# Sequence changes in a nanobody directed at PI4KG6

The target is phosphatidylinositol 4-kinase gamma 6 (PI4KG6) from Arabidopsis thaliana.

Target sequence: GVEPIPVNGGLGGAYYFRDEKGQSVAIVKPTDEEPFAPNNPKGFVGKALGQPGLKPSVRVGETGFREVAAYLLDYDHFANVPPTALVKITHSVFNVNDGMDGNKSREKKKLVSSKIASFQKFVPHDFDASDHGTSSFPVASVHRIGILDIRILNTDRHGGNLLVKKLDDGGVGRFGQVELIPIDHGLCLPETLEDPYFEWIHWPQASIPFSEEELDYIQSLDPVKDCEMLRRELPMIREACLRVLVLCTVFLKEAAVFGLCLAEIGEMMTREFRAGEEEPSELEMLCIEAKRLTTEQDVLSP

Starting nanobody, numbered sequentially like the target: EVQLVESGGGLVQPGGSLTLSCAASGFTVSEDYLAWYRQAPGKKRELVAGIYSGGSTVYMDSVKGRFTISRDNAKNSVYLQMNSLRAEDTAVYYCAAGYSWMSLYEEGFDYWGQGTLVTVSS

Predicted structure:
């Protein structure tokens, strides 16, 4: 069909795949073209697959299964994550950096590379949230995205990875609603508790209490079943990532029952910076204390 | 320094069983991707079985149902239980470990053992 187009933005390799009319239908990100990965096409090389990457707790080559995990955890499309799958795909457009093998080096431009990549449905949109005022964002959309971000301990939820699509209001005016589409989940599910980044903490919508529908959704979440599903669908996912998911989901469920809003929950998960030092979050402190109490009980057990 | 040391190879009759062991030092097997490969004389080295950090396993078709890969995190070891052995299973068996989950699909492991010979013969 139509030749895929490399994406110019970002630090990693990404490609628009298009239909016969030239319209983008998917965005494809090979796992070996991530920042610092061996085949990164933008010069950000220098690490091996499996080494610490942009975030210390997210290894190089492992953002692709995180993209898929975020989609799989988005039951009933509650947060509106675009359909995403992990695929093995062969195409000559994919980047291969030169090796030290002389004959193979000279022939690499002719080789067709088979790669593992995330394959995500392309969603047409008008802006991202960094280029759009936040006051028009639906409360429910912000809450639903925030609930997902908390569960997966997203370390990178900034306005640039929230796509904004204006809804057709049928000519009633220019004050129609917008649709928010969360993307770029490659830096979620870190292997340890980390400082998340939730830009929405500061948005007015995050301070509004959860609706009954949202509380019902939160209470229906089952982190044990989440882990069983992810082990089945993404067997390569590390157990450390799953422990973070369980911890954050349990915290969300307890905090919501207690009556905390999205912003308050996000603040409890966020580290503070005092006197030039980064301090553990309230959530981290709760986990440290809980671990201490469990160890004391185990030692005293007859 | 990372070391993988295989043991348990030997001579066995067709239909017999062997358990291969691989003891790891210099790293912790609990978070790594582990595999057994084998190489018969004059043939390419091939994946026999692999195990992900979460315990999910993969097997080559010819050994499925006969061989079992397992991991013991307390002993920092990986095992290959081989049952119903056949003459074509004769090979040097290698333990391999890698930090990248892609190692199981691209045959690019970071660390290899010295190998242990398994001979299946009457």
């Amino acid at each position: 069909g139509v030749e895929p187009i490399p994406v110019n933005g970002g630090l990693g390799g990404a490609y628009y795949f298009r239909d016969e009319k030239g319209q983008s239908v998917a965005i494809v990100k090979p796992t070996d073209e991530e920042p610092f990965a061996p085949n990164n096409p933008k010069g950000f090389v220098g690490k091996a697959l499996g080494q610490p990457g942009l975030k210390p707790s997210v290894r190089v080559g492992e953002t692709g299964f995180r993209e898929v995990a975020a989609y799989l955890l988005d039951y009933d499309h509650f947060a509106n994550v675009p359909p995403t799958a992990l695929v093995k795909i062969t195409h000559s457009v994919f980047n291969v950096n030169d090796g030290m093998d002389g004959n193979k080096s000279r022939e690499k431009k002719k080789l067709v590379s088979s790669k593992i990549a995330s394959f995500q449905k392309f969603v047409p949109h008008d802006f991202d949230a960094s280029d759009h005022g936040t006051s028009s964002f639906p409360v429910a959309s912000v809450h639903r995205i925030g609930i997902l971000d908390i569960r997966i301990l997203n370390t990178d939820r900034h306005g640039g990875n929230l796509l904004v699509k204006k809804l057709d209001d049928g000519g009633v005016g220019r004050f129609g609603q917008v649709e928010l589409i969360p993307i770029d989940h490659g830096l979620c599910l870190p292997e340890t508790l980390e400082d998340p980044y939730f830009e929405w903490i500061h948005w007015p919508q995050a301070s509004i209490p959860f609706s009954e529908e949202e509380l019902d959704y939160i209470q229906s979440l089952d982190p044990v079943k989440d882990c069983e599903m992810l082990r089945r669908e993404l067997p390569m996912i590390r157990e450390a990532c799953l422990r973070v998911l369980v911890l954050c989901t349990v915290f969300l469920k307890e905090a919501a029952v207690f009556g905390l809003c999205l912003a308050e929950i996000g603040e409890m998960m966020t580290r503070e910076f005092r006197a030039g030092e980064e301090e553990p979050s309230e959530l981290e402190m709760l986990c440290i204390e809980a671990k201490r109490l469990t160890t004391e009980q185990d030692v005293l057990s007859p | 320094e990372v070391q993988l040391v295989e043991s348990g190879g030997g001579l066995v009759q067709p239909g017999g069983s062997l358990t291969l062991s691989c003891a790891a030092s210099g790293f912790t097997v609990s978070e790594d991707y582990l595999a057994w490969y084998r190489q018969a004389p004059g043939k390419k080295r091939e994946l026999v079985a692999g195990i992900y950090s979460g315990g999910s396993t993969v097997y080559m078709d010819s050994v499925k149902g006969r061989f079992t890969i397992s991991r013991d995190n307390a002993k920092n070891s990986v095992y290959l239980q081989m049952n119903s052995l056949r003459a074509e299973d004769t090979a040097v068996y290698y333990c391999a470990a890698g930090y990248s989950w892609m190692s199981l699909y691209e045959e690019g492991f970071d660390y290899w053992g010295q190998g242990t010979l398994v001979t299946v013969s009457s």

All structures and effects of sequence changes described here are inferred from computed predictions, not measured.

1. The binder with glycine 50 to alanine and methionine 102 to threonine is predicted to be comparable to the starting design, which remains the baseline. Binder position 50 makes no lasting target contact in either form. In CDR3, Met102 rests against target Thr31, Leu49 and Ile116, and the shorter threonine keeps all but Leu49. Elsewhere, binder Asp32 gains salt bridges to target Arg59 and Arg238, and binder Tyr33 settles against target Met236, which may offset that loss.

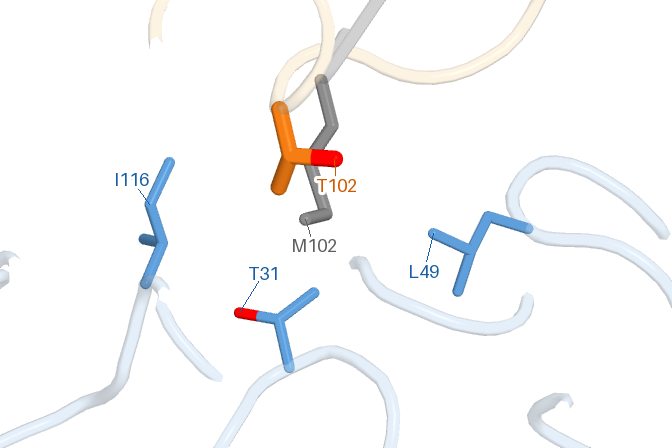
Methionine 102 to threonine, with the old side chain in gray, the new one in orange, and target Thr31, Leu49 and Ile116 in blue. Each close-up shows one of several predicted models, with close polar atoms joined by dashes; the text goes by what most predictions agree on, which may be fewer bonds.

2. The binder is changed by glycine 98 to proline and methionine 102 to aspartate. What follows for predicted binding is severe impairment, and the baseline stands. The mutant cannot be placed reliably on the target, so its contacts are unknown. Proline may restrict the CDR3 backbone where Gly98, itself without steady target contact, allows freedom. Aspartate may be costly to bury near target Leu49 and Ile116. The two effects cannot be separated.

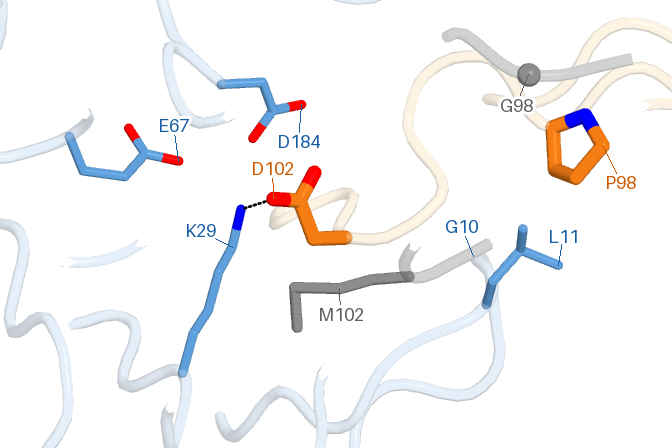
Methionine 102 to aspartate and glycine 98 to proline, with the old binder overlaid on the new pose and target Gly10, Leu11, Lys29, Glu67 and Asp184 drawn.

3. For alanine 97 to arginine with methionine 102 to aspartate, predicted affinity is probably compromised, and neither change is kept. Binder Ala97 has no stable contact with the target, and the mutant yields no trustworthy arrangement for comparison. A long, charged arginine could disturb the base of CDR3, although the recurring aspartate is also suspect.

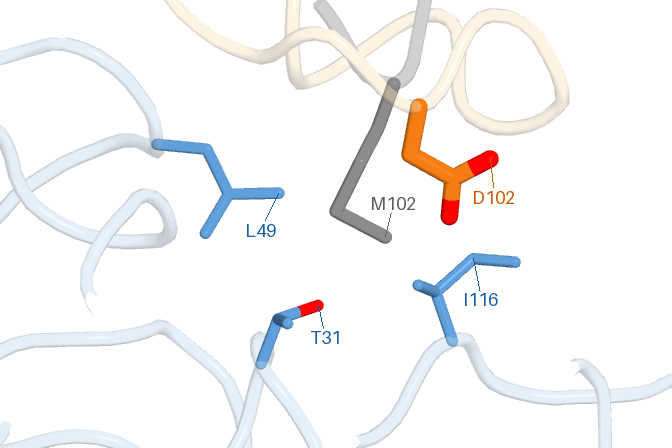
Methionine 102 to aspartate, with target Thr31, Leu49 and Ile116.

4. It would seem that valine 29 to phenylalanine with methionine 102 to aspartate leaves computed affinity lower, though with some doubt. The baseline is unchanged. Binder Val29, in CDR1, does not engage the target, and the mutant's position is again uncertain. Asp102 now accompanies three different changes with unfavorable results, which suggests that it is a liability, although it has not been tested alone.

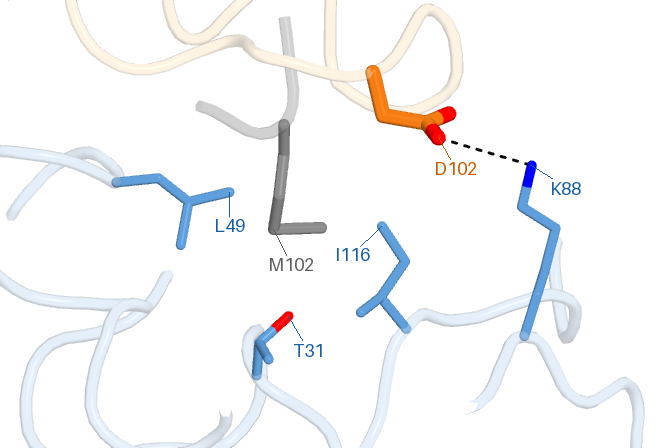
Methionine 102 to aspartate, with target Thr31, Leu49, Lys88 and Ile116.

5. Introduced into the binder, methionine 102 to glutamate gives a predicted affinity that is conserved, and the baseline keeps its methionine. Glu102 gives up target Leu49, still lies against Ile116, and forms a hydrogen bond to Thr31. Negative charge as such is therefore tolerated. Glutamate's extra methylene may let it pack while its carboxylate reaches a polar partner, whereas aspartate holds its charge close to the backbone. Threonine, also short, has no charge to accommodate.

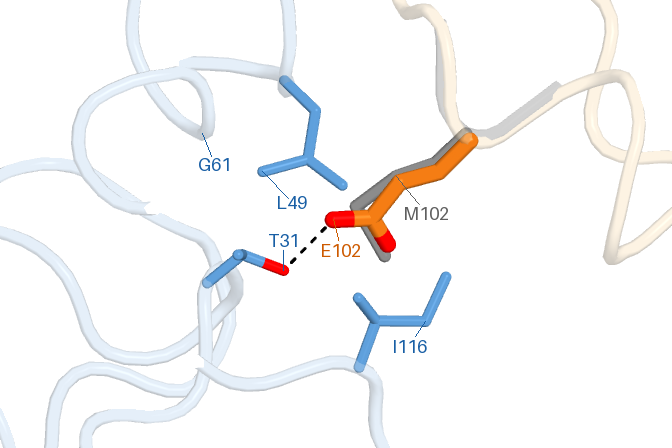
Methionine 102 to glutamate, with target Thr31, Leu49, Gly61 and Ile116.

6. The binder with valine 58 to threonine, methionine 60 to alanine, methionine 102 to threonine and glutamate 106 to tyrosine is predicted to bind more strongly than the baseline, and replaces it. Where binder Glu106 has no steady partner, Tyr106 lies against target Lys115 and Ile116 and hydrogen-bonds to the Ile116 backbone. An aromatic ring suits the aliphatic parts of these side chains. Binder Thr102 only grazes target Thr31 and Leu49, while binder Trp101 gains contact with that same Thr31. Binder positions 58 and 60 stay out of contact. Tyr106 is the likeliest contributor, but the gain belongs to the four changes together.

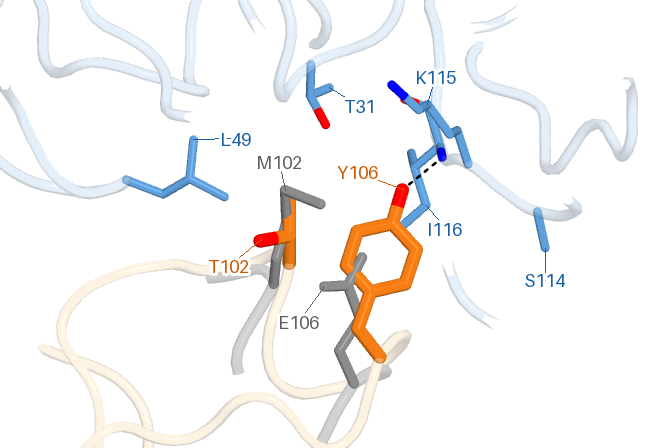
Glutamate 106 to tyrosine and methionine 102 to threonine, with target Thr31, Leu49, Ser114, Lys115 and Ile116.

7. The binder is changed by glutamate 31 to aspartate, aspartate 32 to asparagine, leucine 34 to methionine, threonine 58 to valine and leucine 104 to phenylalanine. Modelled binding is enhanced, and this mutant becomes the baseline. Binder position 31 trades a backbone hydrogen bond to target Arg238 for glancing contact with Arg59 and Arg238. Position 32 trades salt bridges with both arginines for a hydrogen bond to Arg59. The other changed residues make no steady contact. Binder Tyr99 shifts its backbone hydrogen bond from target Arg238 to Arg59, and binder Trp101 loses target Glu62. Binder Tyr106 adds a hydrogen bond to target Thr31 and packing against Leu49. Better seating of that tyrosine may outweigh the losses, but contacts at the changed positions do not explain the gain.

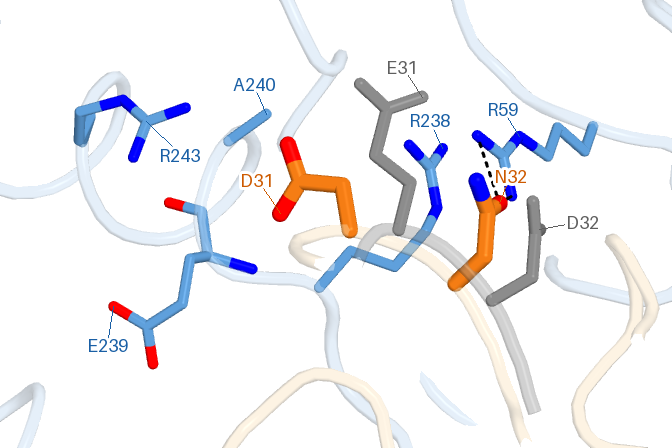
Glutamate 31 to aspartate and aspartate 32 to asparagine, with target Arg59, Arg238, Glu239, Ala240 and Arg243.

8. For aspartate 31 to threonine, serine 53 to tyrosine, tryptophan 101 to lysine, tyrosine 106 to glutamate and glutamate 107 to lysine, predicted affinity is heavily compromised. No dependable binding geometry emerges, and the mutant is dropped. In the baseline, Trp101 lies among target Thr31, Phe65, Leu86, Ile116 and Met236 and hydrogen-bonds to the Gly61 backbone. A flexible, charged lysine is a poor match for this largely nonpolar site. The changes also remove the binder's Tyr106 ring and its Ser53, which hydrogen-bonds to the backbone of target Ile237. Losing both aromatics plausibly dominates, though no change is isolated.

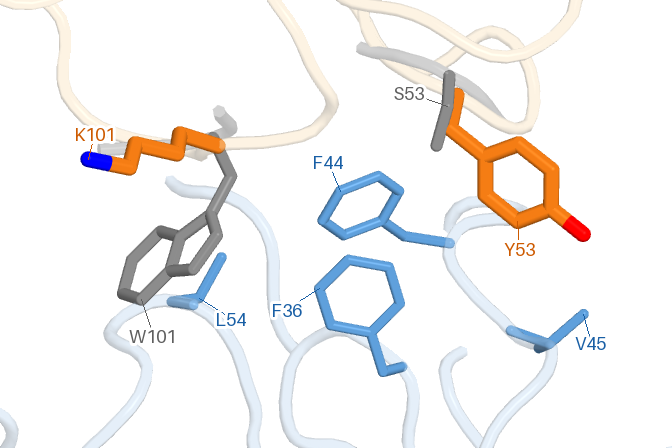
Tryptophan 101 to lysine and serine 53 to tyrosine, with the old binder overlaid on the new pose and target Phe36, Phe44, Val45 and Leu54 drawn.

9. It would seem that methionine 34 to leucine with serine 103 to threonine leaves predicted affinity slightly lower, so the baseline holds. Neither binder position engages the target before or after. Binder Asp31 gains a salt bridge to target Arg238 and packing against Arg238 and Glu239, so the contacts do not account for the small decline.

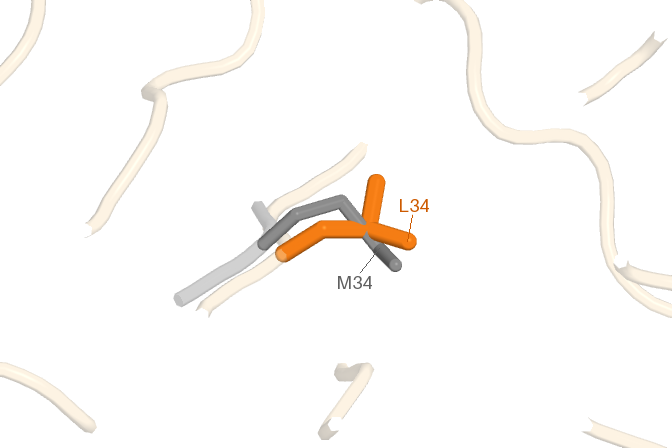
Methionine 34 to leucine, with no target residue near enough to be drawn.

10. Introduced together, tyrosine 33 to phenylalanine, tyrosine 52 to methionine, serine 53 to tyrosine, serine 100 to isoleucine and glutamate 107 to aspartate give a computed affinity that is greatly compromised. The mutant has no credible placement and is set aside. Phenylalanine lacks the hydroxyl with which binder Tyr33 bonds to the backbone of target Met236. Methionine removes the ring that binder Tyr52 lays against target Pro235 and Met236. Bulkier residues replace binder Ser53 and Ser100, which meet target Ile237 and Leu49 respectively, and may crowd those sites. Any of these could contribute, while binder Glu107 has no steady contact to lose.

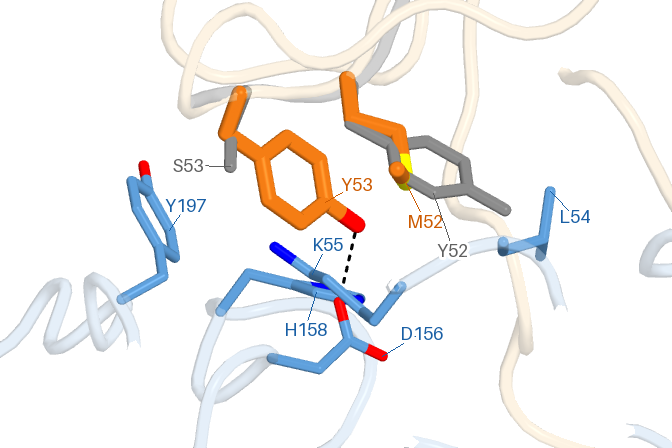
Serine 53 to tyrosine and tyrosine 52 to methionine, with the old binder overlaid on the new pose and target Leu54, Lys55, Asp156, His158 and Tyr197 drawn.

11. The binder with threonine 28 to glutamate, methionine 34 to leucine, valine 58 to arginine, glutamate 107 to glycine and glycine 108 to serine is expected to bind more strongly than the baseline, and all five changes are carried forward. None of these positions holds a target contact before or after. Binder Asp31 and Tyr99 gain backbone hydrogen bonds to target Arg238, while binder Asn32 and Tyr99 give up their bonds to target Arg59. The benefit appears indirect. Moving the glycine within CDR3 might ease the loop's conformation, but the contacts single out no change.

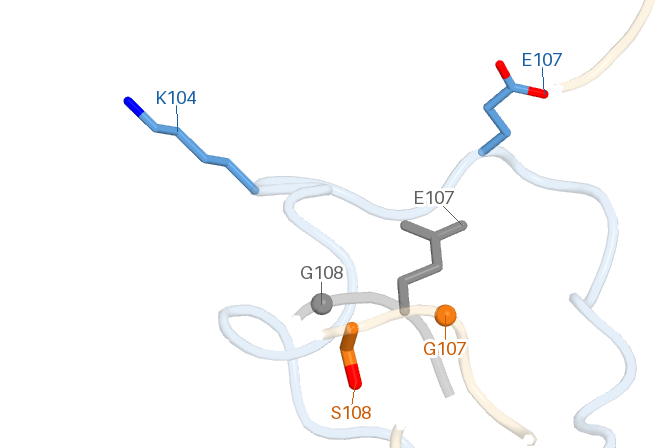
Glutamate 107 to glycine and glycine 108 to serine, with target Lys104 and Glu107.

12. The binder is changed by asparagine 32 to aspartate. No net effect on predicted binding follows, and the baseline retains asparagine. Asn32 only brushes target Arg59 and Arg238, whereas Asp32 forms salt bridges with both. Meanwhile, binder Tyr106 loses its hydrogen bond to target Thr31 and its packing against Ile116. Those losses, or the cost of stripping water from the charged groups, may cancel the electrostatic gain.

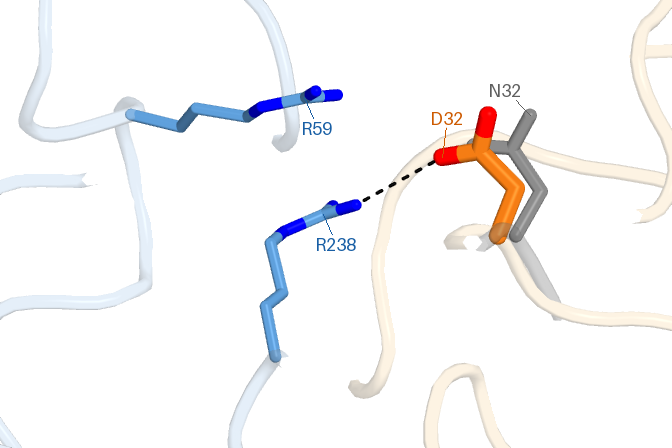
Asparagine 32 to aspartate, with target Arg59 and Arg238.

13. For alanine 97 to valine, glycine 107 to glutamate and serine 108 to glycine, modelled affinity is sharply compromised, and the changes are discarded. Binder positions 97 and 108 remain out of contact, and the new Glu107 merely skims target Lys108 and Leu111. Binder Asn32 and Tyr99 regain hydrogen bonds to target Arg59, and binder Ser53 meets target Arg238. However, binder Trp101 loses both its contact with target Thr31 and its bond to the Gly61 backbone, suggesting a less well seated CDR3. Because earlier baselines carry Glu107 and Gly108, the branched Val97 at the loop's base is a suspect, though the two reversions may share the cost.

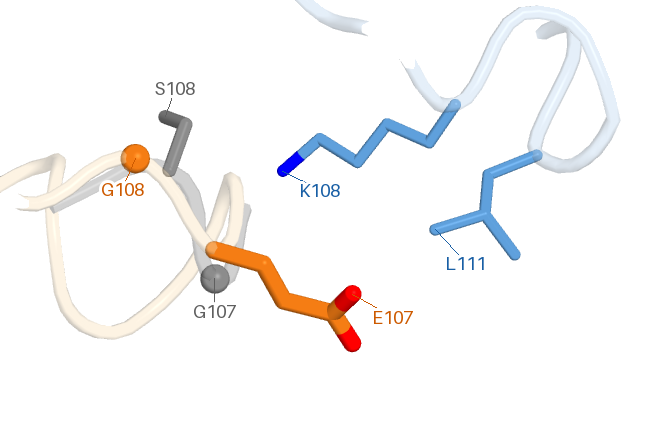
Glycine 107 to glutamate and serine 108 to glycine, with target Lys108 and Leu111.

14. It would seem that tyrosine 52 to isoleucine with tyrosine 105 to lysine leaves predicted affinity far lower, and the baseline stays. Binder Tyr52 covers target Pro235 and Met236, and binder Tyr105 leans on target Ile116, whereas the mutant finds no reliable orientation. Isoleucine lacks the flat face that stacks well on proline, and lysine brings charge to a nonpolar contact. Either or both may be responsible.

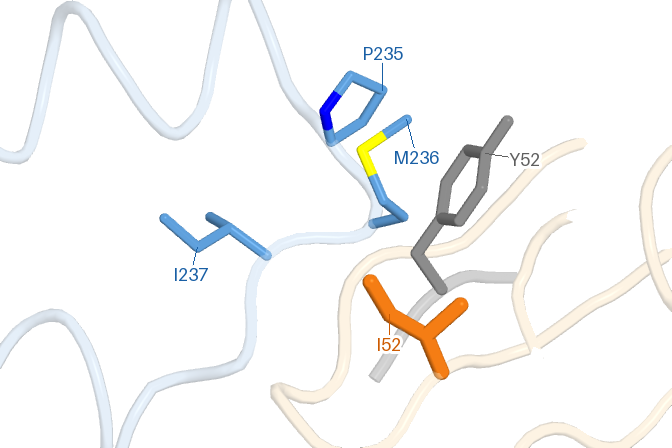
Tyrosine 52 to isoleucine, with target Pro235, Met236 and Ile237.

The best design is mutant 11, which builds on mutants 6 and 7. It is predicted to bind far better than the starting nanobody, and its interface is modelled with moderate confidence.

Final sequence: EVQLVESGGGLVQPGGSLTLSCAASGFEVSDNYLAWYRQAPGKKRELVAGIYSGGSTRYADSVKGRFTISRDNAKNSVYLQMNSLRAEDTAVYYCAAGYSWTSFYYGSFDYWGQGTLVTVSS

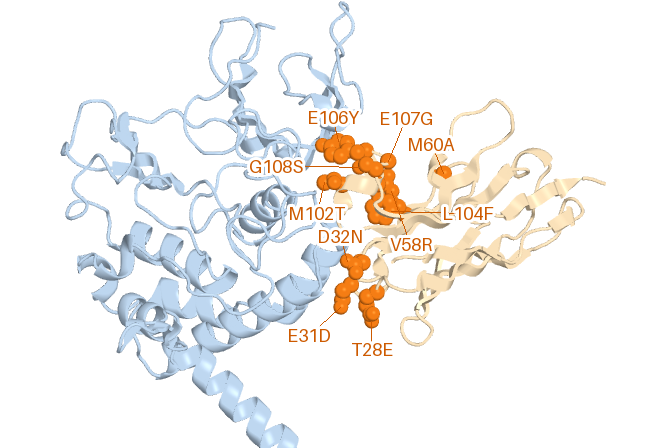
The whole final complex, with the target in pale blue, the binder in pale orange, and side chains that differ from the start as orange spheres.

Against this target, the predictions favor aromatic side chains that combine nonpolar packing with hydrogen bonds to the target's backbone. In CDR3, Trp101 occupies the site around target Phe65, Leu86, Ile116 and Met236 and bonds to Gly61. Binder Tyr106 spans target Thr31, Asp32, Leu49, Lys115 and Ile116, with binder Tyr105 also against Ile116. Binder Tyr33 and Tyr52 hold the target loop from Pro235 to Arg238, supported by backbone hydrogen bonds from binder Asp31 and Tyr99 to Arg238. The binder's small Ser56 and Ser100 fit against target Pro235 and Leu49 respectively.

Binder position 102 accepts methionine, threonine or glutamate, and salt bridges from position 32 bring no net predicted gain. On the evidence of combined changes, the predictions favor keeping alanine at binder position 97, glycine at 98 and serine at 53, and avoiding both aspartate at 102 and replacement of the interface aromatics.